Side-chain replacements in a minibinder against Paenibacillus acyl carrier protein

The target was acyl carrier protein from Paenibacillus: MNQNNLSQDINIIRELISSLSEPSRSIDSITTELAIENDLGIDSLQFIRFILEAEERLNRNIFNVENIAEIVTVGDIFELIQK

The starting design was a 94-residue minibinder: SESERKVRKFRRRLIRDYRRKGGEITPAEIAELARELDDPEERRAAAYSLISRIRELGGDPEVADLLEERVKNQEKPSPELVVLAAMLFLKALQ

In silico complex, binder last:
Amino acid sequence: MNQNNLSQDINIIRELISSLSEPSRSIDSITTELAIENDLGIDSLQFIRFILEAEERLNRNIFNVENIAEIVTVGDIFELIQK
Amino acid sequence: SESERKVRKFRRRLIRDYRRKGGEITPAEIAELARELDDPEERRAAAYSLISRIRELGGDPEVADLLEERVKNQEKPSPELVVLAAMLFLKALQ
Repeated sequence: MNQNNLSQDINIIRELISSLSEPSRSIDSITTELAIENDLGIDSLQFIRFILEAEERLNRNIFNVENIAEIVTVGDIFELIQK
Repeated sequence: SESERKVRKFRRRLIRDYRRKGGEITPAEIAELARELDDPEERRAAAYSLISRIRELGGDPEVADLLEERVKNQEKPSPELVVLAAMLFLKALQ
């Protein structure tokens, strides 16, 4: 995976998080320490939507049973992308 | 059929454990229940069964459609699709 693809993947994740947040946030405000549910307001329904859309747009199967349960922050997602 | 039996058993146990735990079942616990669905076609059947129930319960149609399209398009549906379908189903039960 090259740097352009990683940057594009990160931007895709930030776009999805931005649009699914409650209240919505600008892409630039999506930082790694923010908690998916507690800080960004993405509940379990929106998180399922995020997983499905992310894998489709990234064309990658990065989510599995084990890591889905362990995602808490935006940074956790970015770590999965970099593997 | 044997596949239908396994799917019914999984769904029955899912609902039972969900209720026993006061609505606090984790994706990992759902995955453990789904362990017996070791044939990709059993996983596809389980996901379709759950999606059908989500629609009956008035669950989010857009997310159900996204999930169904993913289940339809995977040659060998993965265990995480069953887990996601179960999570959506339990949300619709609420």

All structures and binding outcomes described here were computed from models of the complex, not measured.

The first step, Leu88Pro in helix 5 of the binder, left predicted binding about the same. Neither version settled into a reliable position on the target, so there were no contacts to compare. The starting sequence remained the best design so far.

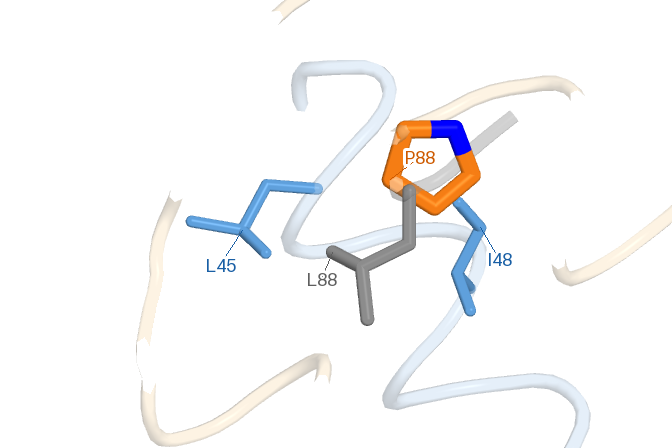
Leu88Pro near target Leu45 and Ile48, with the old side chain in gray, the new one in orange and target residues in blue. Here and below, any dashes link polar atoms that lie close in one sampled model; some don't hold up in repeat predictions, and the text doesn't count them.

With Val63Thr in helix 4, the design was predicted to bind better. The complex now had a credible arrangement, with Thr63 against target Leu45 and Arg49. Threonine is close to valine in size but carries a hydroxyl, which may suit a spot between a hydrophobic and a charged side chain. The replacement was kept.

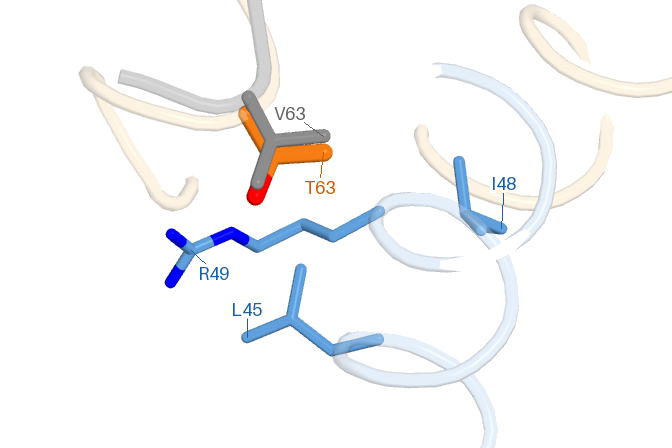
Val63Thr with target Leu45, Ile48 and Arg49.

Met87Ile in helix 5 made predicted binding worse and was dropped. Met87 had rested on target Ile48, whereas with isoleucine the binder's placement became uncertain. Both residues are hydrophobic, so the difference probably lay in shape, isoleucine being shorter and branched near the backbone.

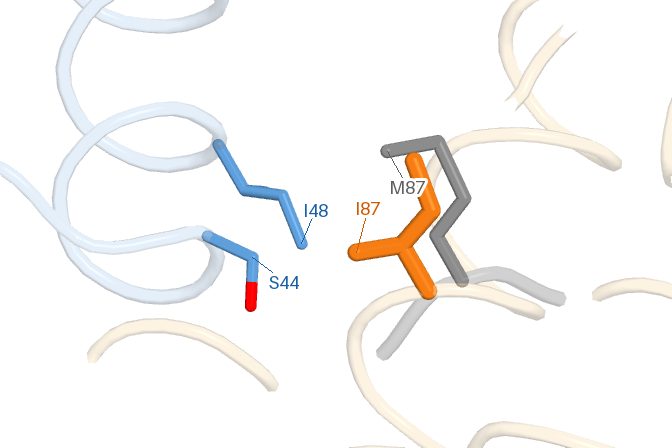
Met87Ile beside target Ser44 and Ile48.

The Thr63Trp design was predicted to bind far worse. Threonine's packing against target Leu45 and Arg49 gave way to a complex with no dependable geometry. The indole ring was probably too bulky for this space, and Thr63 stayed.

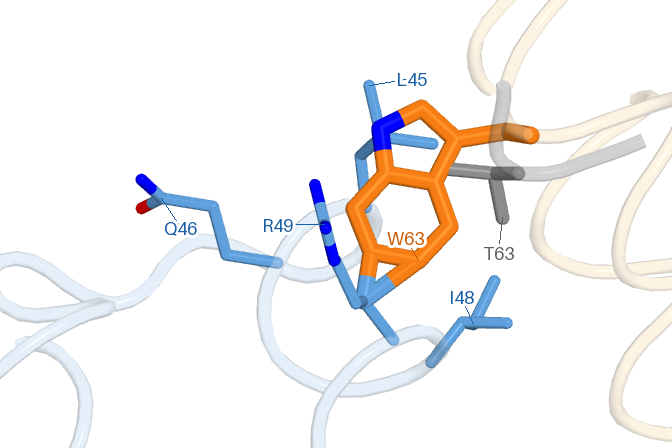
Thr63Trp with target Leu45, Gln46, Ile48 and Arg49.

Ala31Val in helix 2 made little difference to predicted binding. Both side chains lay against target Val65. Elsewhere, contacts shifted both ways: binder Lys91 gained a salt bridge to target Asp43, for example, while binder Val83 lost touch with target Val65. The larger side chain brought no net benefit and was not retained.

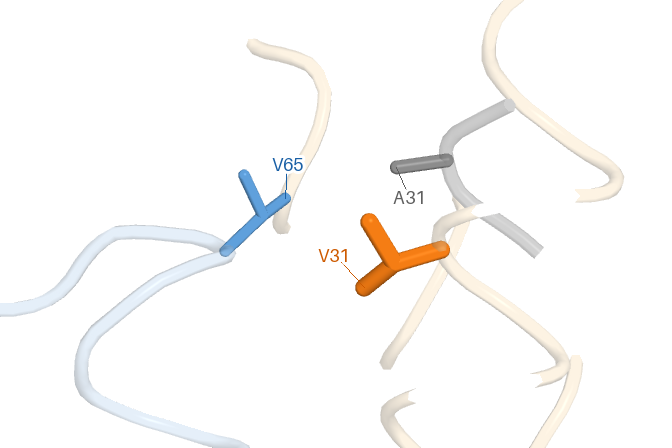
Ala31Val next to target Val65.

Predicted binding was also essentially unchanged by Leu81Met in helix 5. Leucine had only grazed target Leu52, and methionine only grazed target Glu55, suggesting a position at the margin of the interface. Leu81 was left in place.

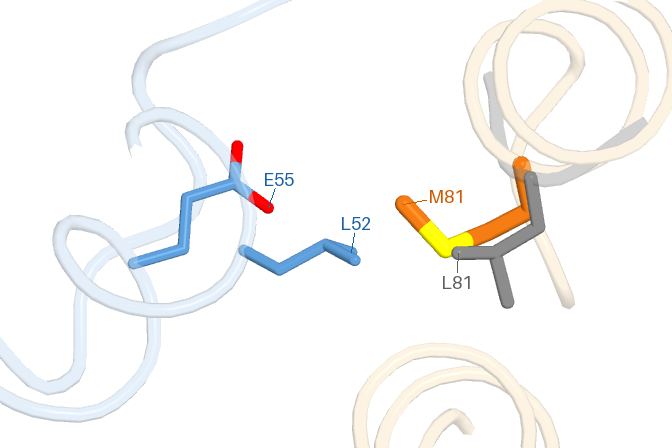
Leu81Met near target Leu52 and Glu55.

Leu84Gln, in the same helix, was predicted to bind far worse and was discarded. Leu84 had sat against target Ile51 and Leu52, and with glutamine no reliable binding mode was found. A polar amide would be costly to bury among these aliphatic side chains, which offer it no hydrogen-bond partner.

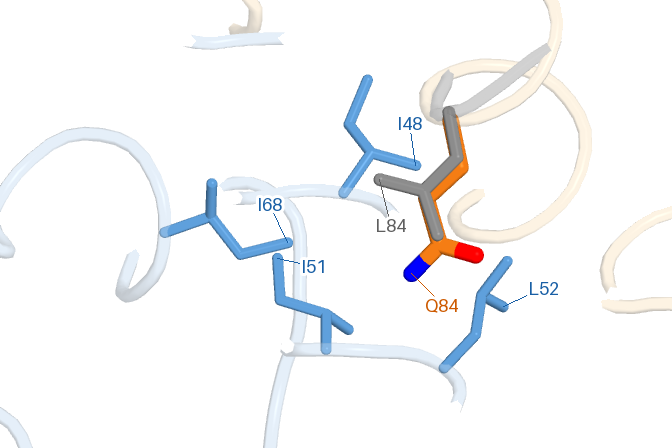
Leu84Gln with target Ile48, Ile51, Leu52 and Ile68.

The next step, Leu84Gly, likewise gave far worse predicted binding and was rejected. Glycine had no side chain to cover target Ile51 and Leu52, and the complex again became ill defined. Glycine can also destabilize a helix, but the two results together pointed to a need for hydrophobic bulk here.

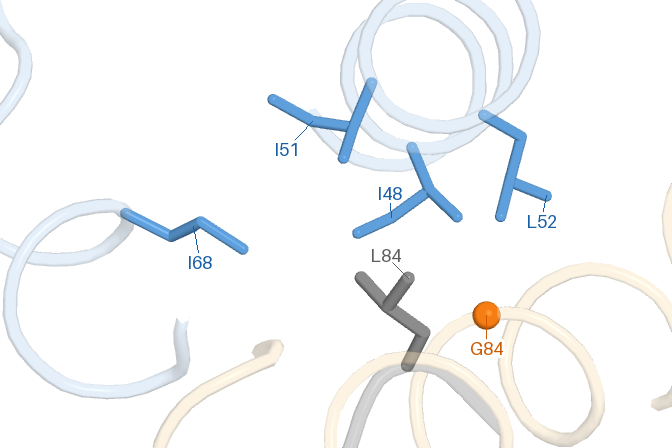
Leu84Gly with target Ile48, Ile51, Leu52 and Ile68.

Pro27Ile in helix 2 yielded a design predicted to bind better. Proline had touched target Ala69, and isoleucine held that contact while also reaching target Ile68. A salt bridge appeared between binder Lys91 and target Asp43, but it had also appeared with Ala31Val to no net effect, so the wider hydrophobic contact was the likelier cause. This became the best design so far, carrying Ile27 and Thr63.

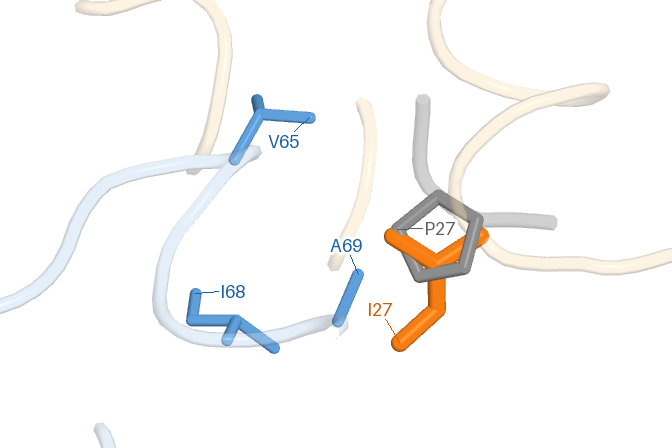
Pro27Ile beside target Val65, Ile68 and Ala69.

Predicted binding became far worse with Ile27Gln. Where isoleucine had covered target Ile68 and Ala69, glutamine left the binder without a convincing placement. This patch apparently favored a nonpolar partner, and Ile27 was retained.

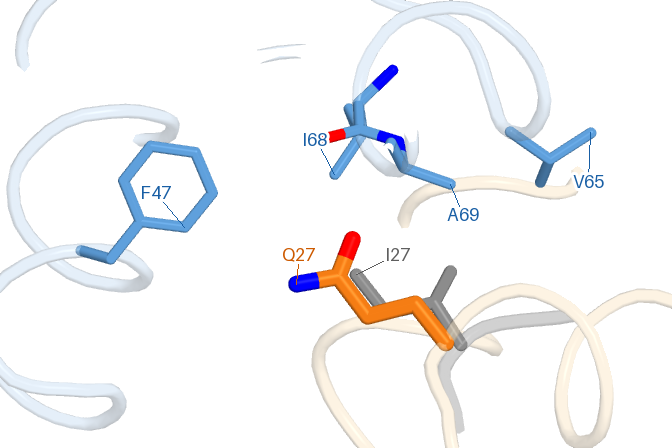
Ile27Gln with target Phe47, Val65, Ile68 and Ala69.

Glu62Lys in helix 4 was predicted to bind worse. Glu62 had formed a salt bridge with target Arg49, which lysine scarcely contacted. Binder Thr63 picked up a hydrogen bond to that arginine, but this seemingly did not make up for turning an attractive charge pair into a repulsive one. Glu62 stayed.

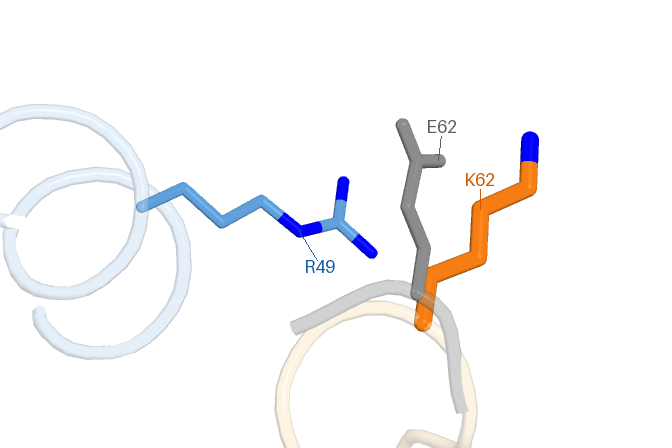
Glu62Lys near target Arg49.

For Lys91His in helix 5, the prediction was better binding. Lysine's salt bridge to target Asp43 was exchanged for histidine packing against target Leu45. A compact ring on a hydrophobic side chain may have been worth more than a flexible charge pair that had come and gone between models. His91 joined Ile27 and Thr63 in the best design so far.

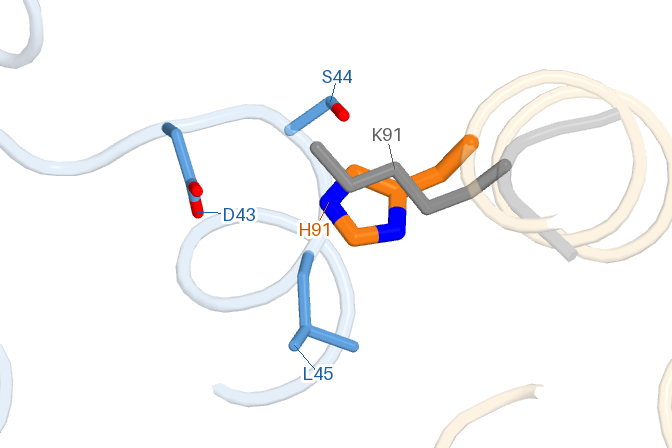
Lys91His with target Asp43, Ser44 and Leu45.

The design with Arg70Tyr in helix 4 was predicted to bind far worse. Arg70 had lain against target Leu52, hydrogen-bonded to its backbone and formed a salt bridge with target Glu55. With tyrosine the binder docked differently, and position 70 met target Leu45 instead. Losing a positive charge at this acidic edge may have removed an anchor for the original orientation. The replacement was dropped.

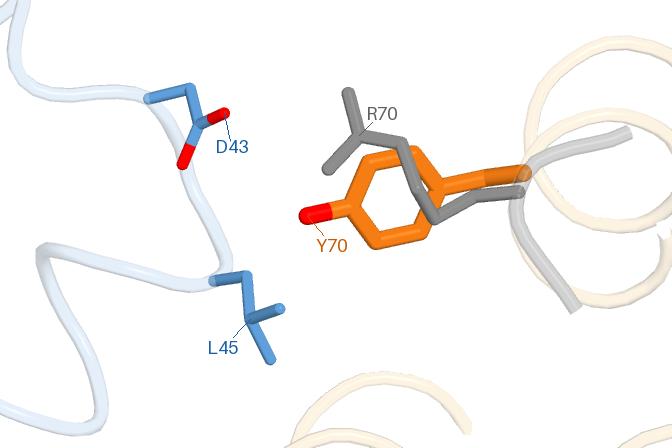
Arg70Tyr with target Asp43 and Leu45, with the old binder superimposed on the new pose.

Met87Gln led to worse predicted binding and was not kept. Methionine had packed against target Ile48, but glutamine only brushed it. New packing of binder Glu62 on target Arg49 and binder Leu66 on target Glu53 did not offset the change. Taken with Met87Ile, this suggested that the position needed both reach and nonpolar character.

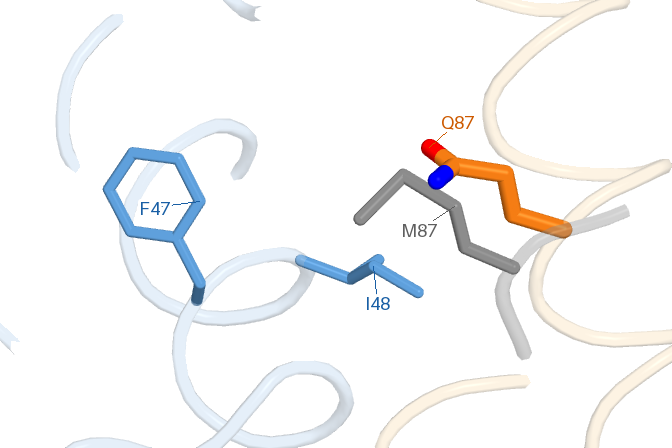
Met87Gln beside target Phe47 and Ile48.

With Arg70Lys, predicted binding stayed about level. Lysine gave up arginine's contacts with target Leu52 but preserved the salt bridge to target Glu55 and made a hydrogen bond to target Asn61. Binder Leu66 gained some packing, while binder Thr63 and Leu84 lost some. Set against the tyrosine result, this implied that a long, positively charged side chain mattered more than arginine's particular contacts. Arg70 remained.

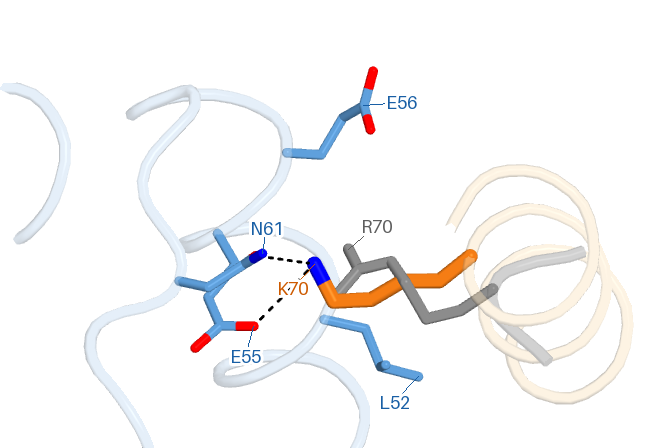
Arg70Lys with target Leu52, Glu55, Glu56 and Asn61.

Glu80Met in helix 5 was predicted to bind better. Glutamate had lain against target Asn64 alone, whereas methionine also reached target Ile51, Phe63 and Ile68. Binder Arg70 gained a salt bridge to target Glu56 as well. A flexible, uncharged side chain could probably enter a hydrophobic recess that disfavored a carboxylate. Met80 was carried forward with Ile27, Thr63 and His91.

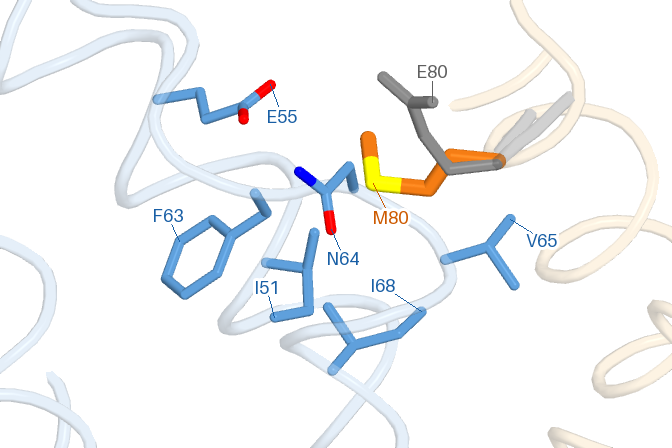
Glu80Met with target Ile51, Glu55, Phe63, Asn64, Val65 and Ile68.

Lys9Arg in helix 1 had no appreciable effect on predicted binding. Neither residue made a lasting contact with the target, and the charge was conserved. The best design so far kept Lys9.

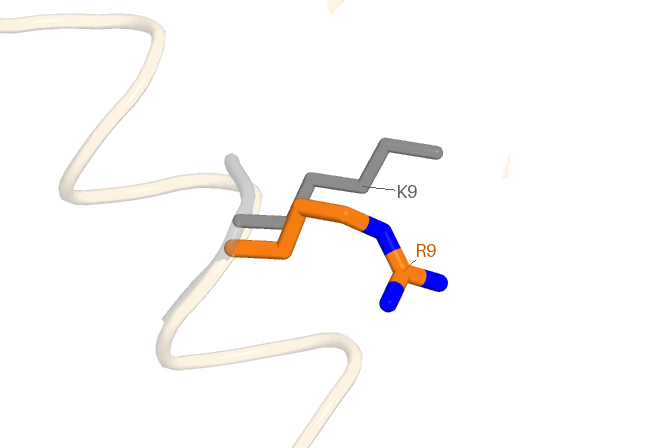
Lys9Arg, with no target residue close enough to be drawn.

The Asp17Glu design, also altered in helix 1, was predicted to bind about as well as before. This position too made no consistent contact with the target, so lengthening the acidic side chain had little to act on. It was not adopted.

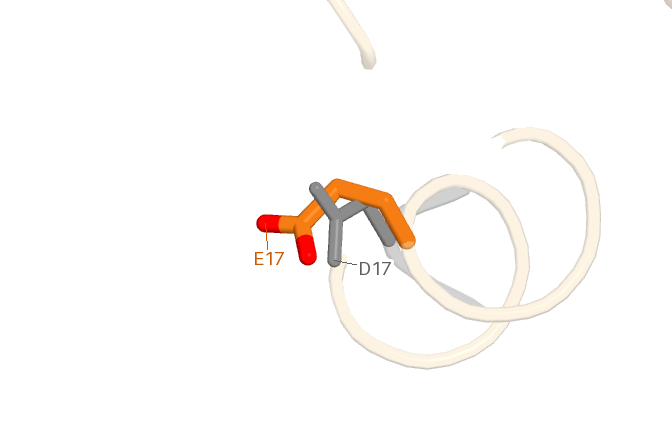
Asp17Glu, with no target residue near enough to show.

Leu84Ala gave far worse predicted binding and was rejected. In the best design so far, Leu84 spanned target Ile48, Ile51 and Leu52, but alanine reached only Ile48. Binder Ile27 also lost target Ala69, and binder Asp60 and Thr63 lost target Leu45, although binder Ala31, Leu66 and Arg70 gained some packing. Since alanine is nonpolar and favors helices, the missing side-chain volume was the most plausible cause.

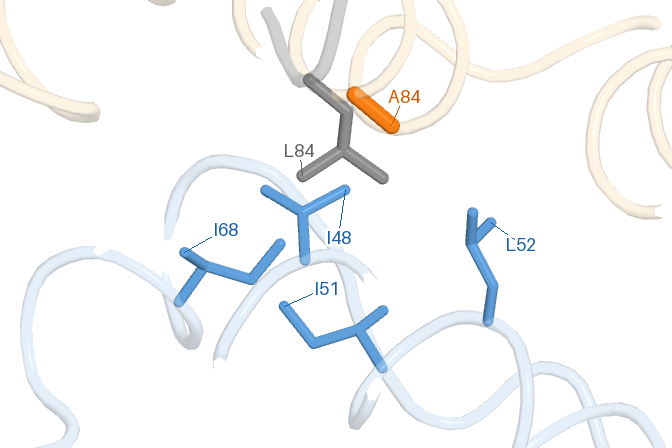
Leu84Ala with target Ile48, Ile51, Leu52 and Ile68.

The best design overall carried Pro27Ile/Val63Thr/Glu80Met/Lys91His. It was predicted to bind far better than the starting design, and its interface was modeled with confidence.

Its sequence was: SESERKVRKFRRRLIRDYRRKGGEITIAEIAELARELDDPEERRAAAYSLISRIRELGGDPETADLLEERVKNQEKPSPMLVVLAAMLFLHALQ

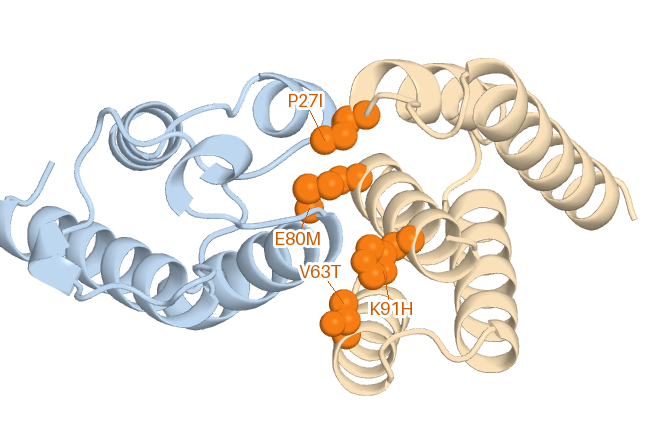
The whole final complex, with the target in pale blue, the binder in pale orange and the side chains that differ from the start as orange spheres.

For this target, the predictions favored broad nonpolar coverage of Leu45, Ile48, Ile51, Leu52, Phe63, Ile68 and Ala69. At the center, binder position 84 needed a full-sized hydrophobic side chain such as leucine. Methionine suited position 80, reaching toward target Phe63, and position 87, on target Ile48, while isoleucine at 27 covered target Ile68 and Ala69. Around target Leu45, the models preferred a compact threonine at binder position 63 and histidine at 91. Binder Asp60, Leu67 and Leu88 added packing, though their importance was not established.

At the rim, the predictions favored complementary charges: an acidic residue at binder position 62 facing target Arg49, and arginine or lysine at 70 facing target Glu55. They disfavored glutamine at binder positions 27, 84 and 87, very small residues at 84, isoleucine at 87, bulky aromatics at 63 and 70, and a positive charge at 62. Conservative replacements at the margin or away from the interface offered no predicted gain.